Scientist: The target is a thiamine-phosphate synthase ThiN domain-containing protein from a Candidatus Methanomethylophilaceae archaeon, possibly just one domain of it: MLRKNGKPKFGSAEQMSYVLLSVMKFDPKMRCNVNLEYSAELVELMEECGLSIEYMDRKNNRKLLTGELVTATIKEVGYVPDVLVDKDKNKNEKLVRILASDPYDMLDKLESFL

The starting binder is a nanobody, numbered sequentially rather than by an antibody scheme: QVQLVESGGGLVQAGGSLRLSCAASGRTFSNYSMGWFRQAPGKEREIVGAIMRLSGRPYYADSVRGRVTISRDYAQNTVYLQMNSLKPEDTAVYYCAAARRLLYRKPGQPEKYDYWGQGTQVTVSS

In silico complex, binder last:
Amino acid sequence: MLRKNGKPKFGSAEQMSYVLLSVMKFDPKMRCNVNLEYSAELVELMEECGLSIEYMDRKNNRKLLTGELVTATIKEVGYVPDVLVDKDKNKNEKLVRILASDPYDMLDKLESFL
Amino acid sequence: QVQLVESGGGLVQAGGSLRLSCAASGRTFSNYSMGWFRQAPGKEREIVGAIMRLSGRPYYADSVRGRVTISRDYAQNTVYLQMNSLKPEDTAVYYCAAARRLLYRKPGQPEKYDYWGQGTQVTVSS
Repeated sequence: MLRKNGKPKFGSAEQMSYVLLSVMKFDPKMRCNVNLEYSAELVELMEECGLSIEYMDRKNNRKLLTGELVTATIKEVGYVPDVLVDKDKNKNEKLVRILASDPYDMLDKLESFL
Repeated sequence: QVQLVESGGGLVQAGGSLRLSCAASGRTFSNYSMGWFRQAPGKEREIVGAIMRLSGRPYYADSVRGRVTISRDYAQNTVYLQMNSLKPEDTAVYYCAAARRLLYRKPGQPEKYDYWGQGTQVTVSS
């Protein structure tokens, strides 16, 4: 039984670079990012599978660019999570941003919930 | 829906090698992560190693690291456990298991495995 959770969604090259650059300031080994369409069901499954999840708070940080908000989120929680939830956006723009050290680590994270 | 049959167990002298095989039935073999577990008398079942369904990466328990290799043959629907430098403490029943999903970096939780083989005995004499 295959479970269809989250459709692949790629941000612009520049936006993804800013997210990774912001993450790498805290953990230089975290060099891989995949975005999937947000759903509450997907996030629940990710948490059940042992992935750490933190939420980006765009509503209270409207002046911050995405990379700045990533920086602020990591500073607030004190660690680099597996997943940053970016849902304070229009319906079709809501994302889960999955972080990993490399493509093989990313595949290990993806297979835990896909 | 998936049947697993282990083979290759037996008696082997310490320092020797043994290759276990786990034949899986079904055309969806590639949809599963595969694990090897063992259970010695009086002990709980423990992971030996696993091979992940998407990444293909192996994971090994610390107690066997450097002495075992897990490999997967998709054409034959078979997973192998090559064990080298065997020790008497490796004596156990070895089980093959298959899981659709495993916790991230924690492939050693037996309750996450959906299908199990019958087990094959490995006895390592001194």

How does it sit?

Colleague: All structures and binding effects here are computed, not measured. The nanobody lies against the target's last helix. Target E111 touches binder S33 in CDR1 and M52, R53 and L54 in CDR2, while binder S55, R57 and Y59 bond to target D108. CDR3 reaches target C49, L51, D105 and the end of the chain, S112 to L114. This design is the first template, and any variant that improves on the template replaces it.

Scientist: What does S33F/R53N/Y104I do?

Colleague: It is predicted to be very harmful, and the model finds no convincing pose. In the template, binder S33 and R53 hydrogen-bond to target E111, and binder Y104 to target D105. Phenylalanine and isoleucine cannot make those side-chain bonds, and asparagine has less reach than arginine, but no one substitution can be blamed.

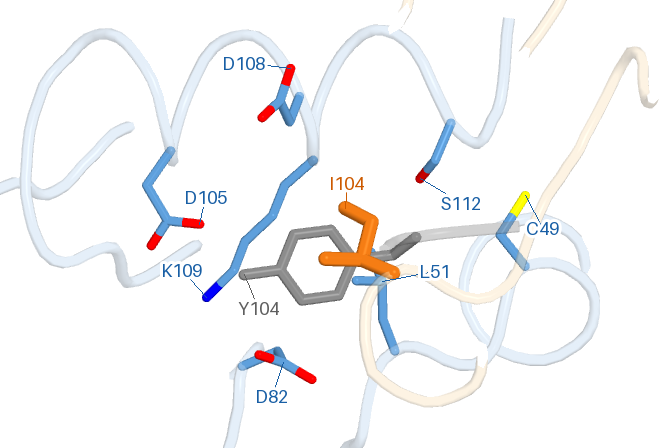
Binder Y104I near target C49, L51, D105 and D108, with the old side chain gray, the new one orange and target residues blue. In every panel, a dashed line is a polar contact in that particular model; the text counts only contacts that most of the models share.

Scientist: And R100Y/R101E/L102Y in CDR3?

Colleague: That is also predicted to be very harmful, with no reliable placement. Binder R100 and R101 bond to the backbone of target L114 and F113, while binder L102 only grazes the target. Losing both arginines and adding an acid may suit this chain end poorly.

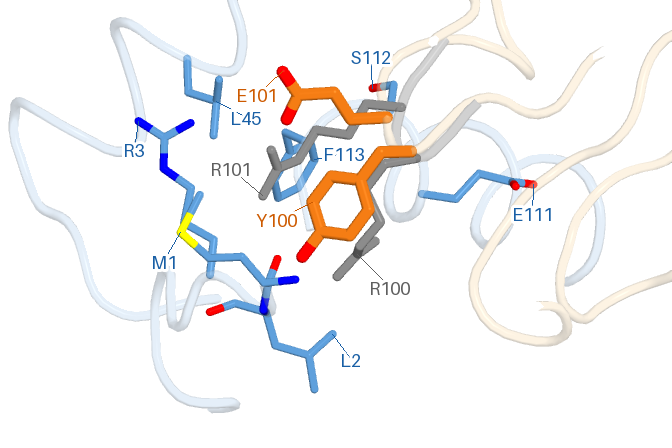
Binder R100Y and R101E, laid onto the template's pose, near target R3, S112 and F113.

Scientist: What about P107L alone?

Colleague: The prediction is that it is very harmful, leaving the pose uncertain. Binder P107 in CDR3 has no stable contact with the target, so contacts don't explain this.

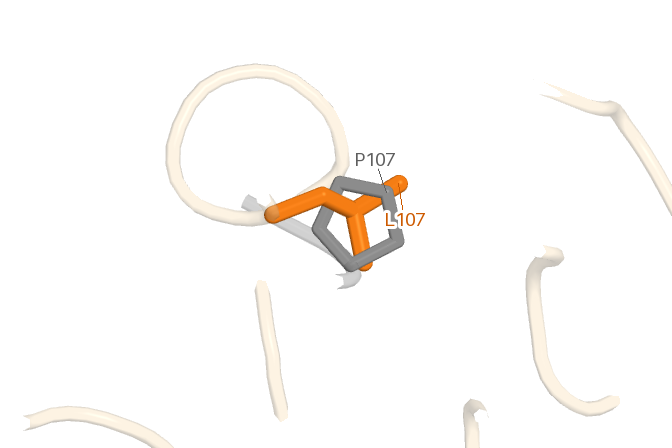
Binder P107L, with no target residue close enough to draw.

Scientist: How does R53N/R101Y/R105S fare?

Colleague: It is predicted to be severely harmful, and no clear pose emerges. Three binder arginines go at once: R53 and R101, which bond to backbone near the target's end, and R105, which pairs with target D105. Losing positive charge against these acidic groups is a plausible cause.

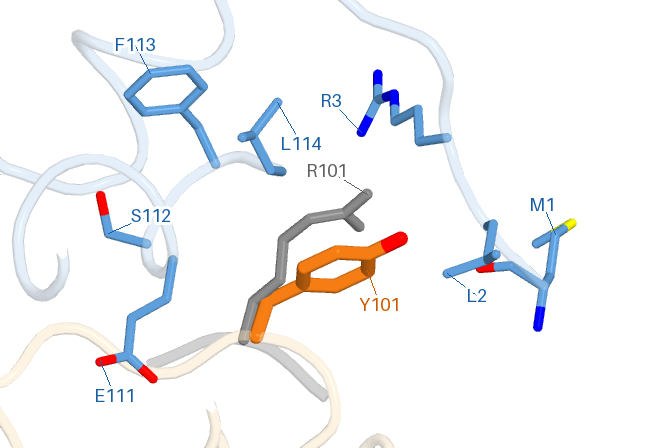
Binder R101Y, laid onto the template's pose, near target S112, F113 and L114.

Scientist: And S55R/Y104L/R105L?

Colleague: Great harm is predicted, again without a dependable pose. Binder S55 bonds to target D108, and arginine may crowd that spot. The leucines cannot replace the bonds from binder Y104 and R105 to target D105. These effects can't be separated.

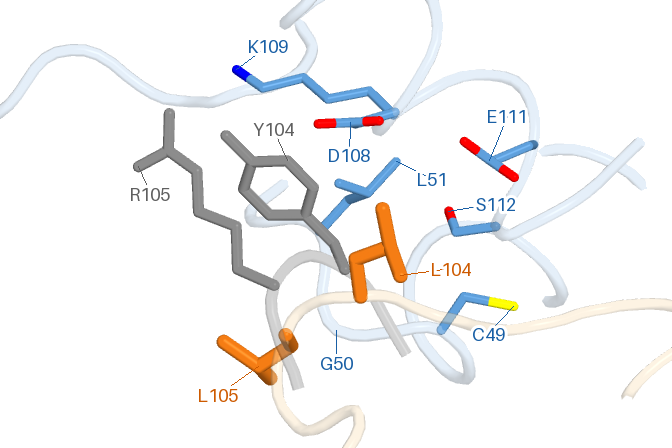
Binder Y104L and R105L, laid onto the template's pose, near target L51, D108 and K109.

Scientist: What happens with L54I/S55T/Y104R?

Colleague: This variant is predicted to be helpful and becomes the template. The pose shifts. Binder I54 keeps leucine's contacts with target E111. Binder T55 still rests on target L107, but trades the bond to D108 for a backbone bond to E111. Binder R104 gives up tyrosine's wider contacts for a salt bridge with target D108, a natural charge match.

Elsewhere, binder R101 gains packing on target L45 and C49, binder L103 moves from target C49 to G50, and binder Y59 loses its bond to target D108. The credit belongs to the three substitutions together.

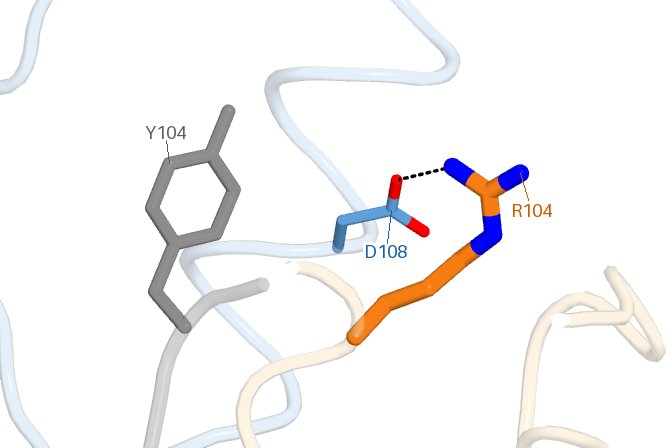
Binder Y104R beside target D108, with the old binder laid onto the new pose.

Scientist: What does K106L do on that template?

Colleague: It is predicted to be very harmful, with no trustworthy pose. Binder K106 in CDR3 hydrogen-bonds to the backbone of target G50. Leucine's side chain cannot, which may matter in this template.

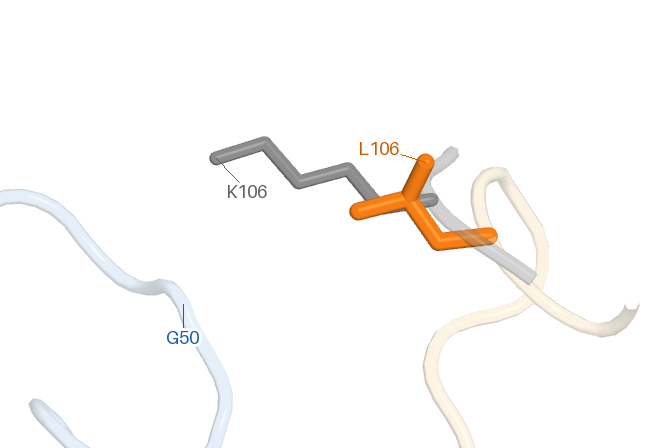
Binder K106L beside target G50.

Scientist: And combined as N31D/P58L/K106L?

Colleague: That too is predicted to be very harmful, and the pose stays unresolved. Binder N31 in CDR1 and P58 in CDR2 have no lasting target contacts, and changing them doesn't make up for K106L.

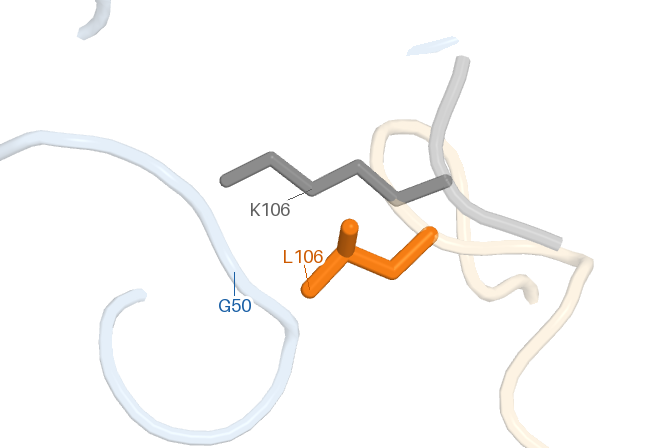
Binder K106L, laid onto the template's pose, beside target G50.

Scientist: What about L102G?

Colleague: The model predicts it to be strongly harmful and cannot place the binder with confidence. Binder L102 only brushes target E111 and S112, so direct contacts explain little. Glycine may leave CDR3 too flexible.

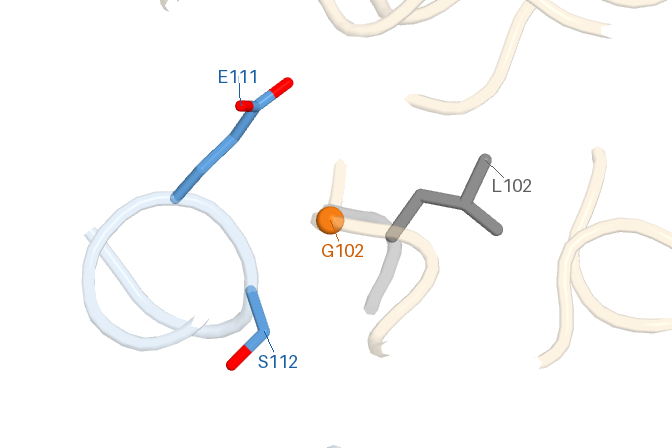
Binder L102G near target E111 and S112.

Scientist: How about R101K?

Colleague: Although it keeps the charge, it is predicted to be very harmful, with no convincing pose. Binder R101 lies against target L45, C49, S112 and F113 and bonds to the F113 backbone. Arginine's broad, flat tip, with several hydrogen-bond donors, probably does something lysine cannot.

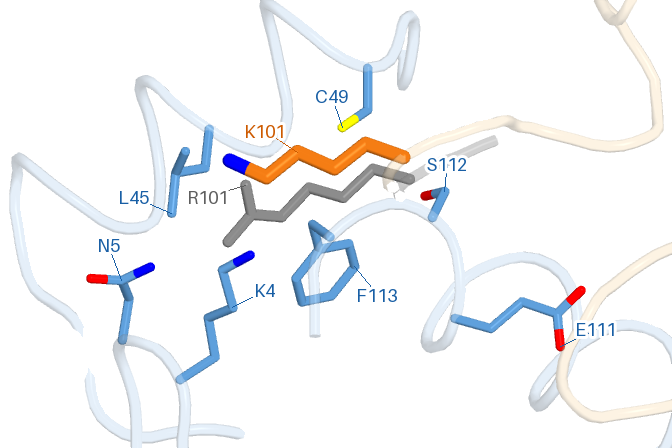
Binder R101K near target L45, C49, S112 and F113.

Scientist: And P107A?

Colleague: It is predicted to be helpful and is carried forward. Neither proline nor alanine makes steady contact with the target, and binder L103 and K106 actually lose their packing and hydrogen bond, respectively, with target G50. Contacts don't explain the gain. A small residue may let the loop relax where leucine, on the starting template, could not.

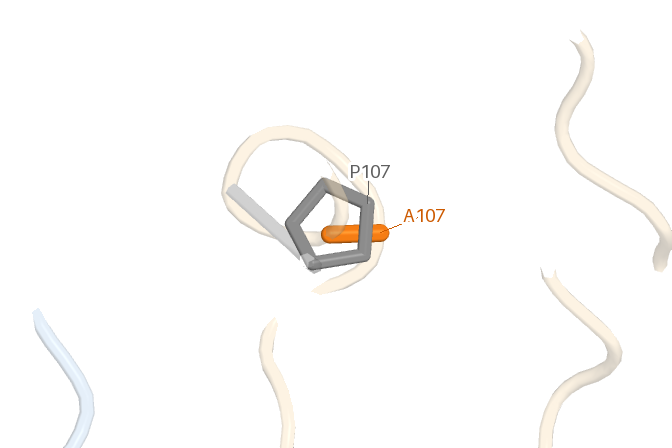
Binder P107A, with no target residue near enough to show.

Scientist: What does T55D do?

Colleague: It is predicted to be very harmful, leaving no reliable pose. Binder T55 now bonds to target E111 through both backbone and side chain. Aspartate would put a negative charge beside target E111 and D108, so repulsion is likely.

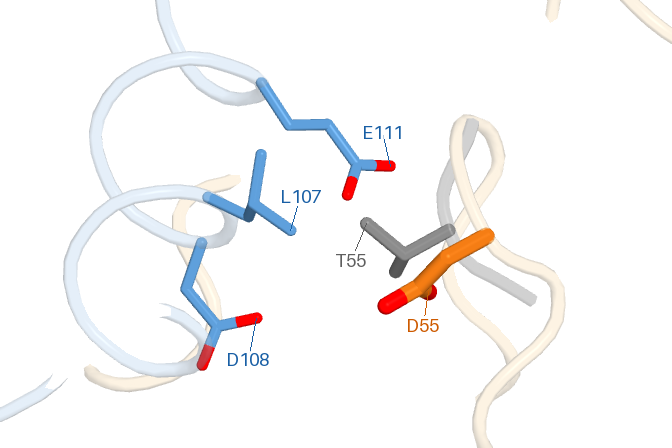
Binder T55D, laid onto the template's pose, near target L107, D108 and E111.

Scientist: What about K106L on the present template?

Colleague: Here it is predicted to be helpful, and it joins the template. Binder K106 only skims target G50 by now, whereas L106 packs against it. The sole sequence difference from the earlier K106L variant is P107A. With lysine's hydrogen bond already gone, leucine seems to add packing at little cost.

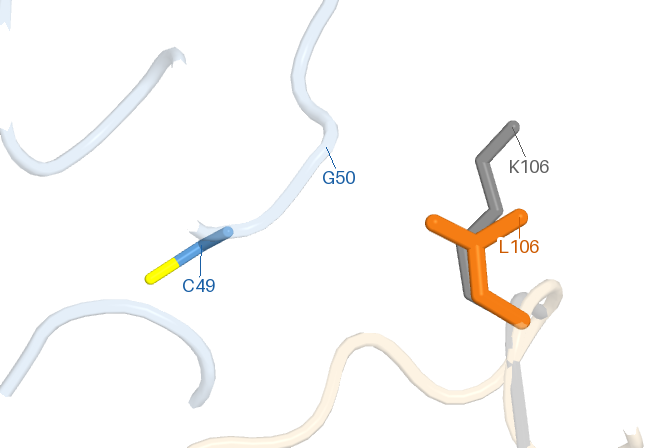
Binder K106L near target C49 and G50.

Scientist: And R101V?

Colleague: The prediction is that it is very harmful. Binder V101 touches only target C49, losing arginine's packing on L45, S112 and F113 and its bonds to the backbone of F113 and L114. Valine appears too short and cannot donate those bonds. Removing a like charge near target R3 and gaining packing between binder T55 and target E111 do not compensate.

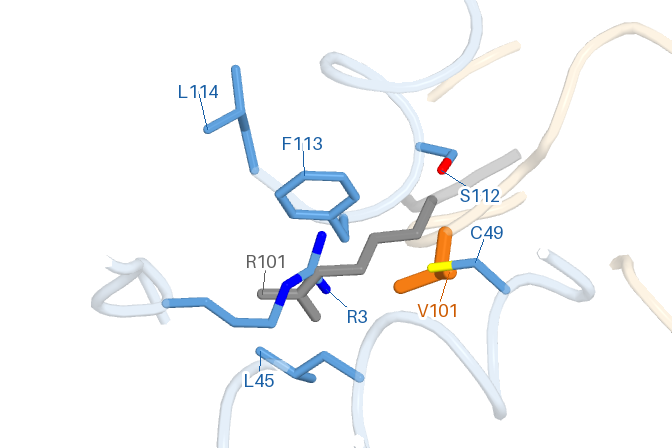
Binder R101V near target R3, L45, C49, F113 and L114.

Scientist: How does M52N fare?

Colleague: It is predicted to be severely harmful, with the pose left in doubt. Binder M52 in CDR2 lies against target E111, and the shorter, polar asparagine probably cannot supply that packing.

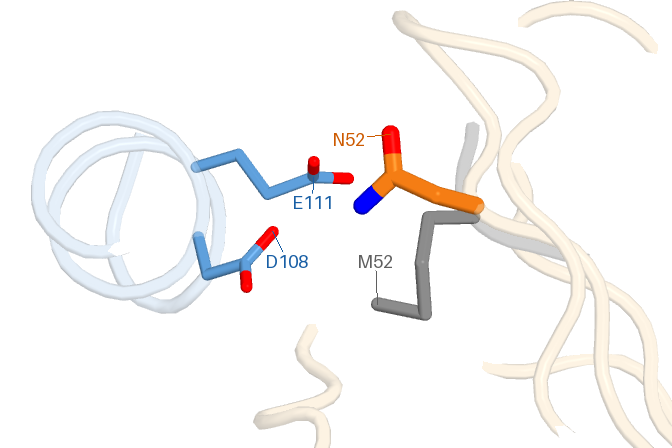
Binder M52N, laid onto the template's pose, near target D108 and E111.

Scientist: What about L102F?

Colleague: It is predicted to be harmful, though less so than glycine was. Binder L102 grazes target S112, and phenylalanine adds only a light touch on C49. Binder T55 gains packing on target E111 and binder L103 a backbone bond with target C49, so contacts don't account for the loss. Leucine may simply fit the loop best.

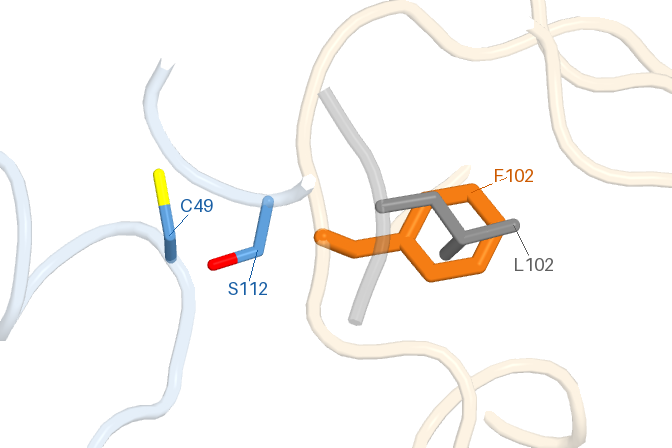
Binder L102F near target C49 and S112.

Scientist: And I54G/L102V/L103F?

Colleague: This combination is predicted to be very harmful, and no clear pose emerges. Glycine removes the side chain that binder I54 sets against target E111, and valine shortens binder L102. Phenylalanine may crowd the spot where binder L103 meets target L51, K109 and S112. Any of these could contribute.

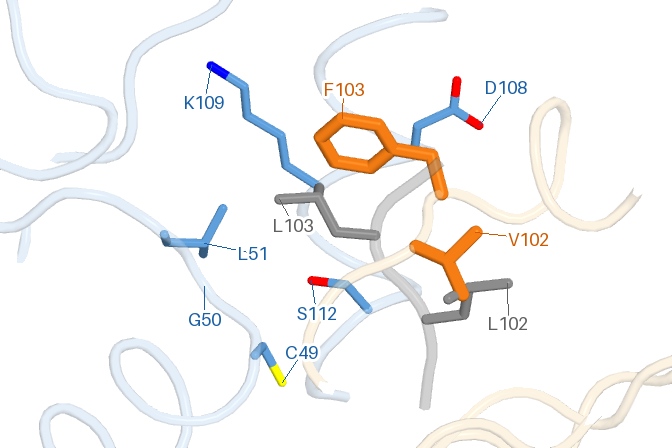
Binder L102V and L103F near target L51, K109 and S112.

Scientist: What does R53Y do?

Colleague: It is predicted to be strongly harmful. Binder Y53 keeps its backbone bond to target E111 and packs against it, but loses arginine's side-chain bonds to the backbone of target E111 and L114. Those bonds seem worth more than the added packing.

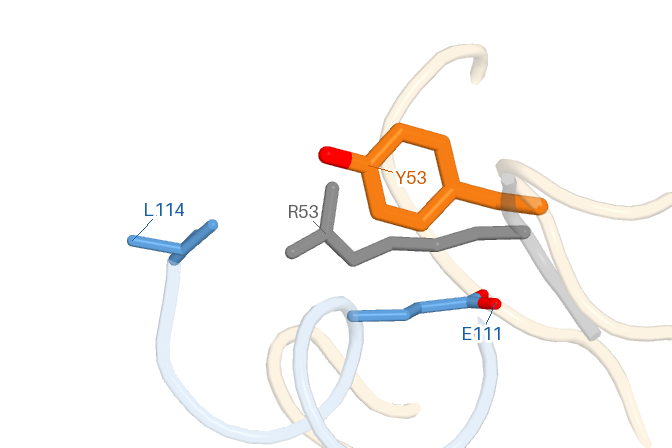
Binder R53Y near target E111 and L114.

Scientist: How about I54Q/T55N/K112G?

Colleague: Great harm is predicted, with no dependable pose. Binder I54 and T55 fit against target E111 and L107, and unbranched-at-the-base amide side chains may fit less snugly. Binder K112 in CDR3 only brushes target E48 and C49, though glycine could loosen the loop. The cause isn't isolated.

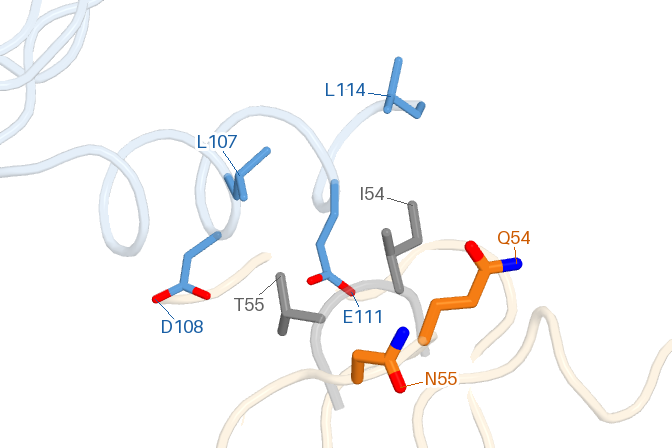
Binder I54Q and T55N, laid onto the template's pose, near target L107, D108 and E111.

Scientist: Which design comes out best?

Colleague: The one carrying L54I/S55T/Y104R/K106L/P107A. It is predicted to be far better than the start, with moderate confidence in its interface: QVQLVESGGGLVQAGGSLRLSCAASGRTFSNYSMGWFRQAPGKEREIVGAIMRITGRPYYADSVRGRVTISRDYAQNTVYLQMNSLKPEDTAVYYCAAARRLLRRLAGQPEKYDYWGQGTQVTVSS

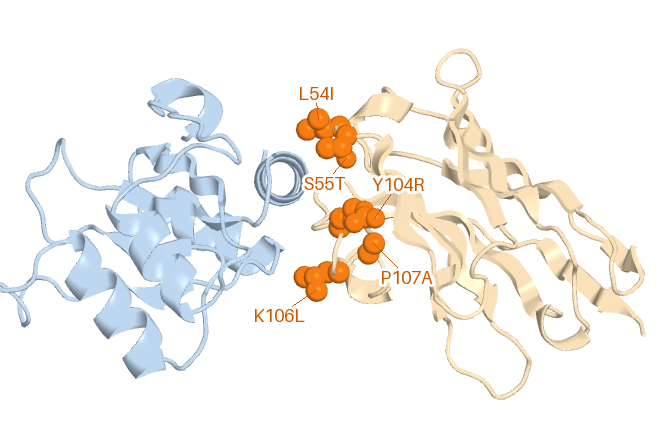
The final complex, with the target pale blue, the binder pale orange and side chains that differ from the start as orange spheres.

Scientist: So what does this target want from a binder?

Colleague: The predictions favor a close fit around target E111, with packing from binder M52 and I54 and a small, neutral hydroxyl side chain at binder 55. They favor arginine at binder 53 and 101, bonding to the backbone at the target's end, with R101 also covering target L45 and C49. Binder R57 and R104 meet target D108, and binder R105 pairs with target D82, though these arginines are never varied alone. Leucines at binder 102, 103 and 106 complete the favored CDR3, with L106 helpful only alongside A107.

They disfavor an acid at binder 55, asparagine at 52, tyrosine at 53, even lysine at 101, glycine or phenylalanine at 102, and leucine at 107.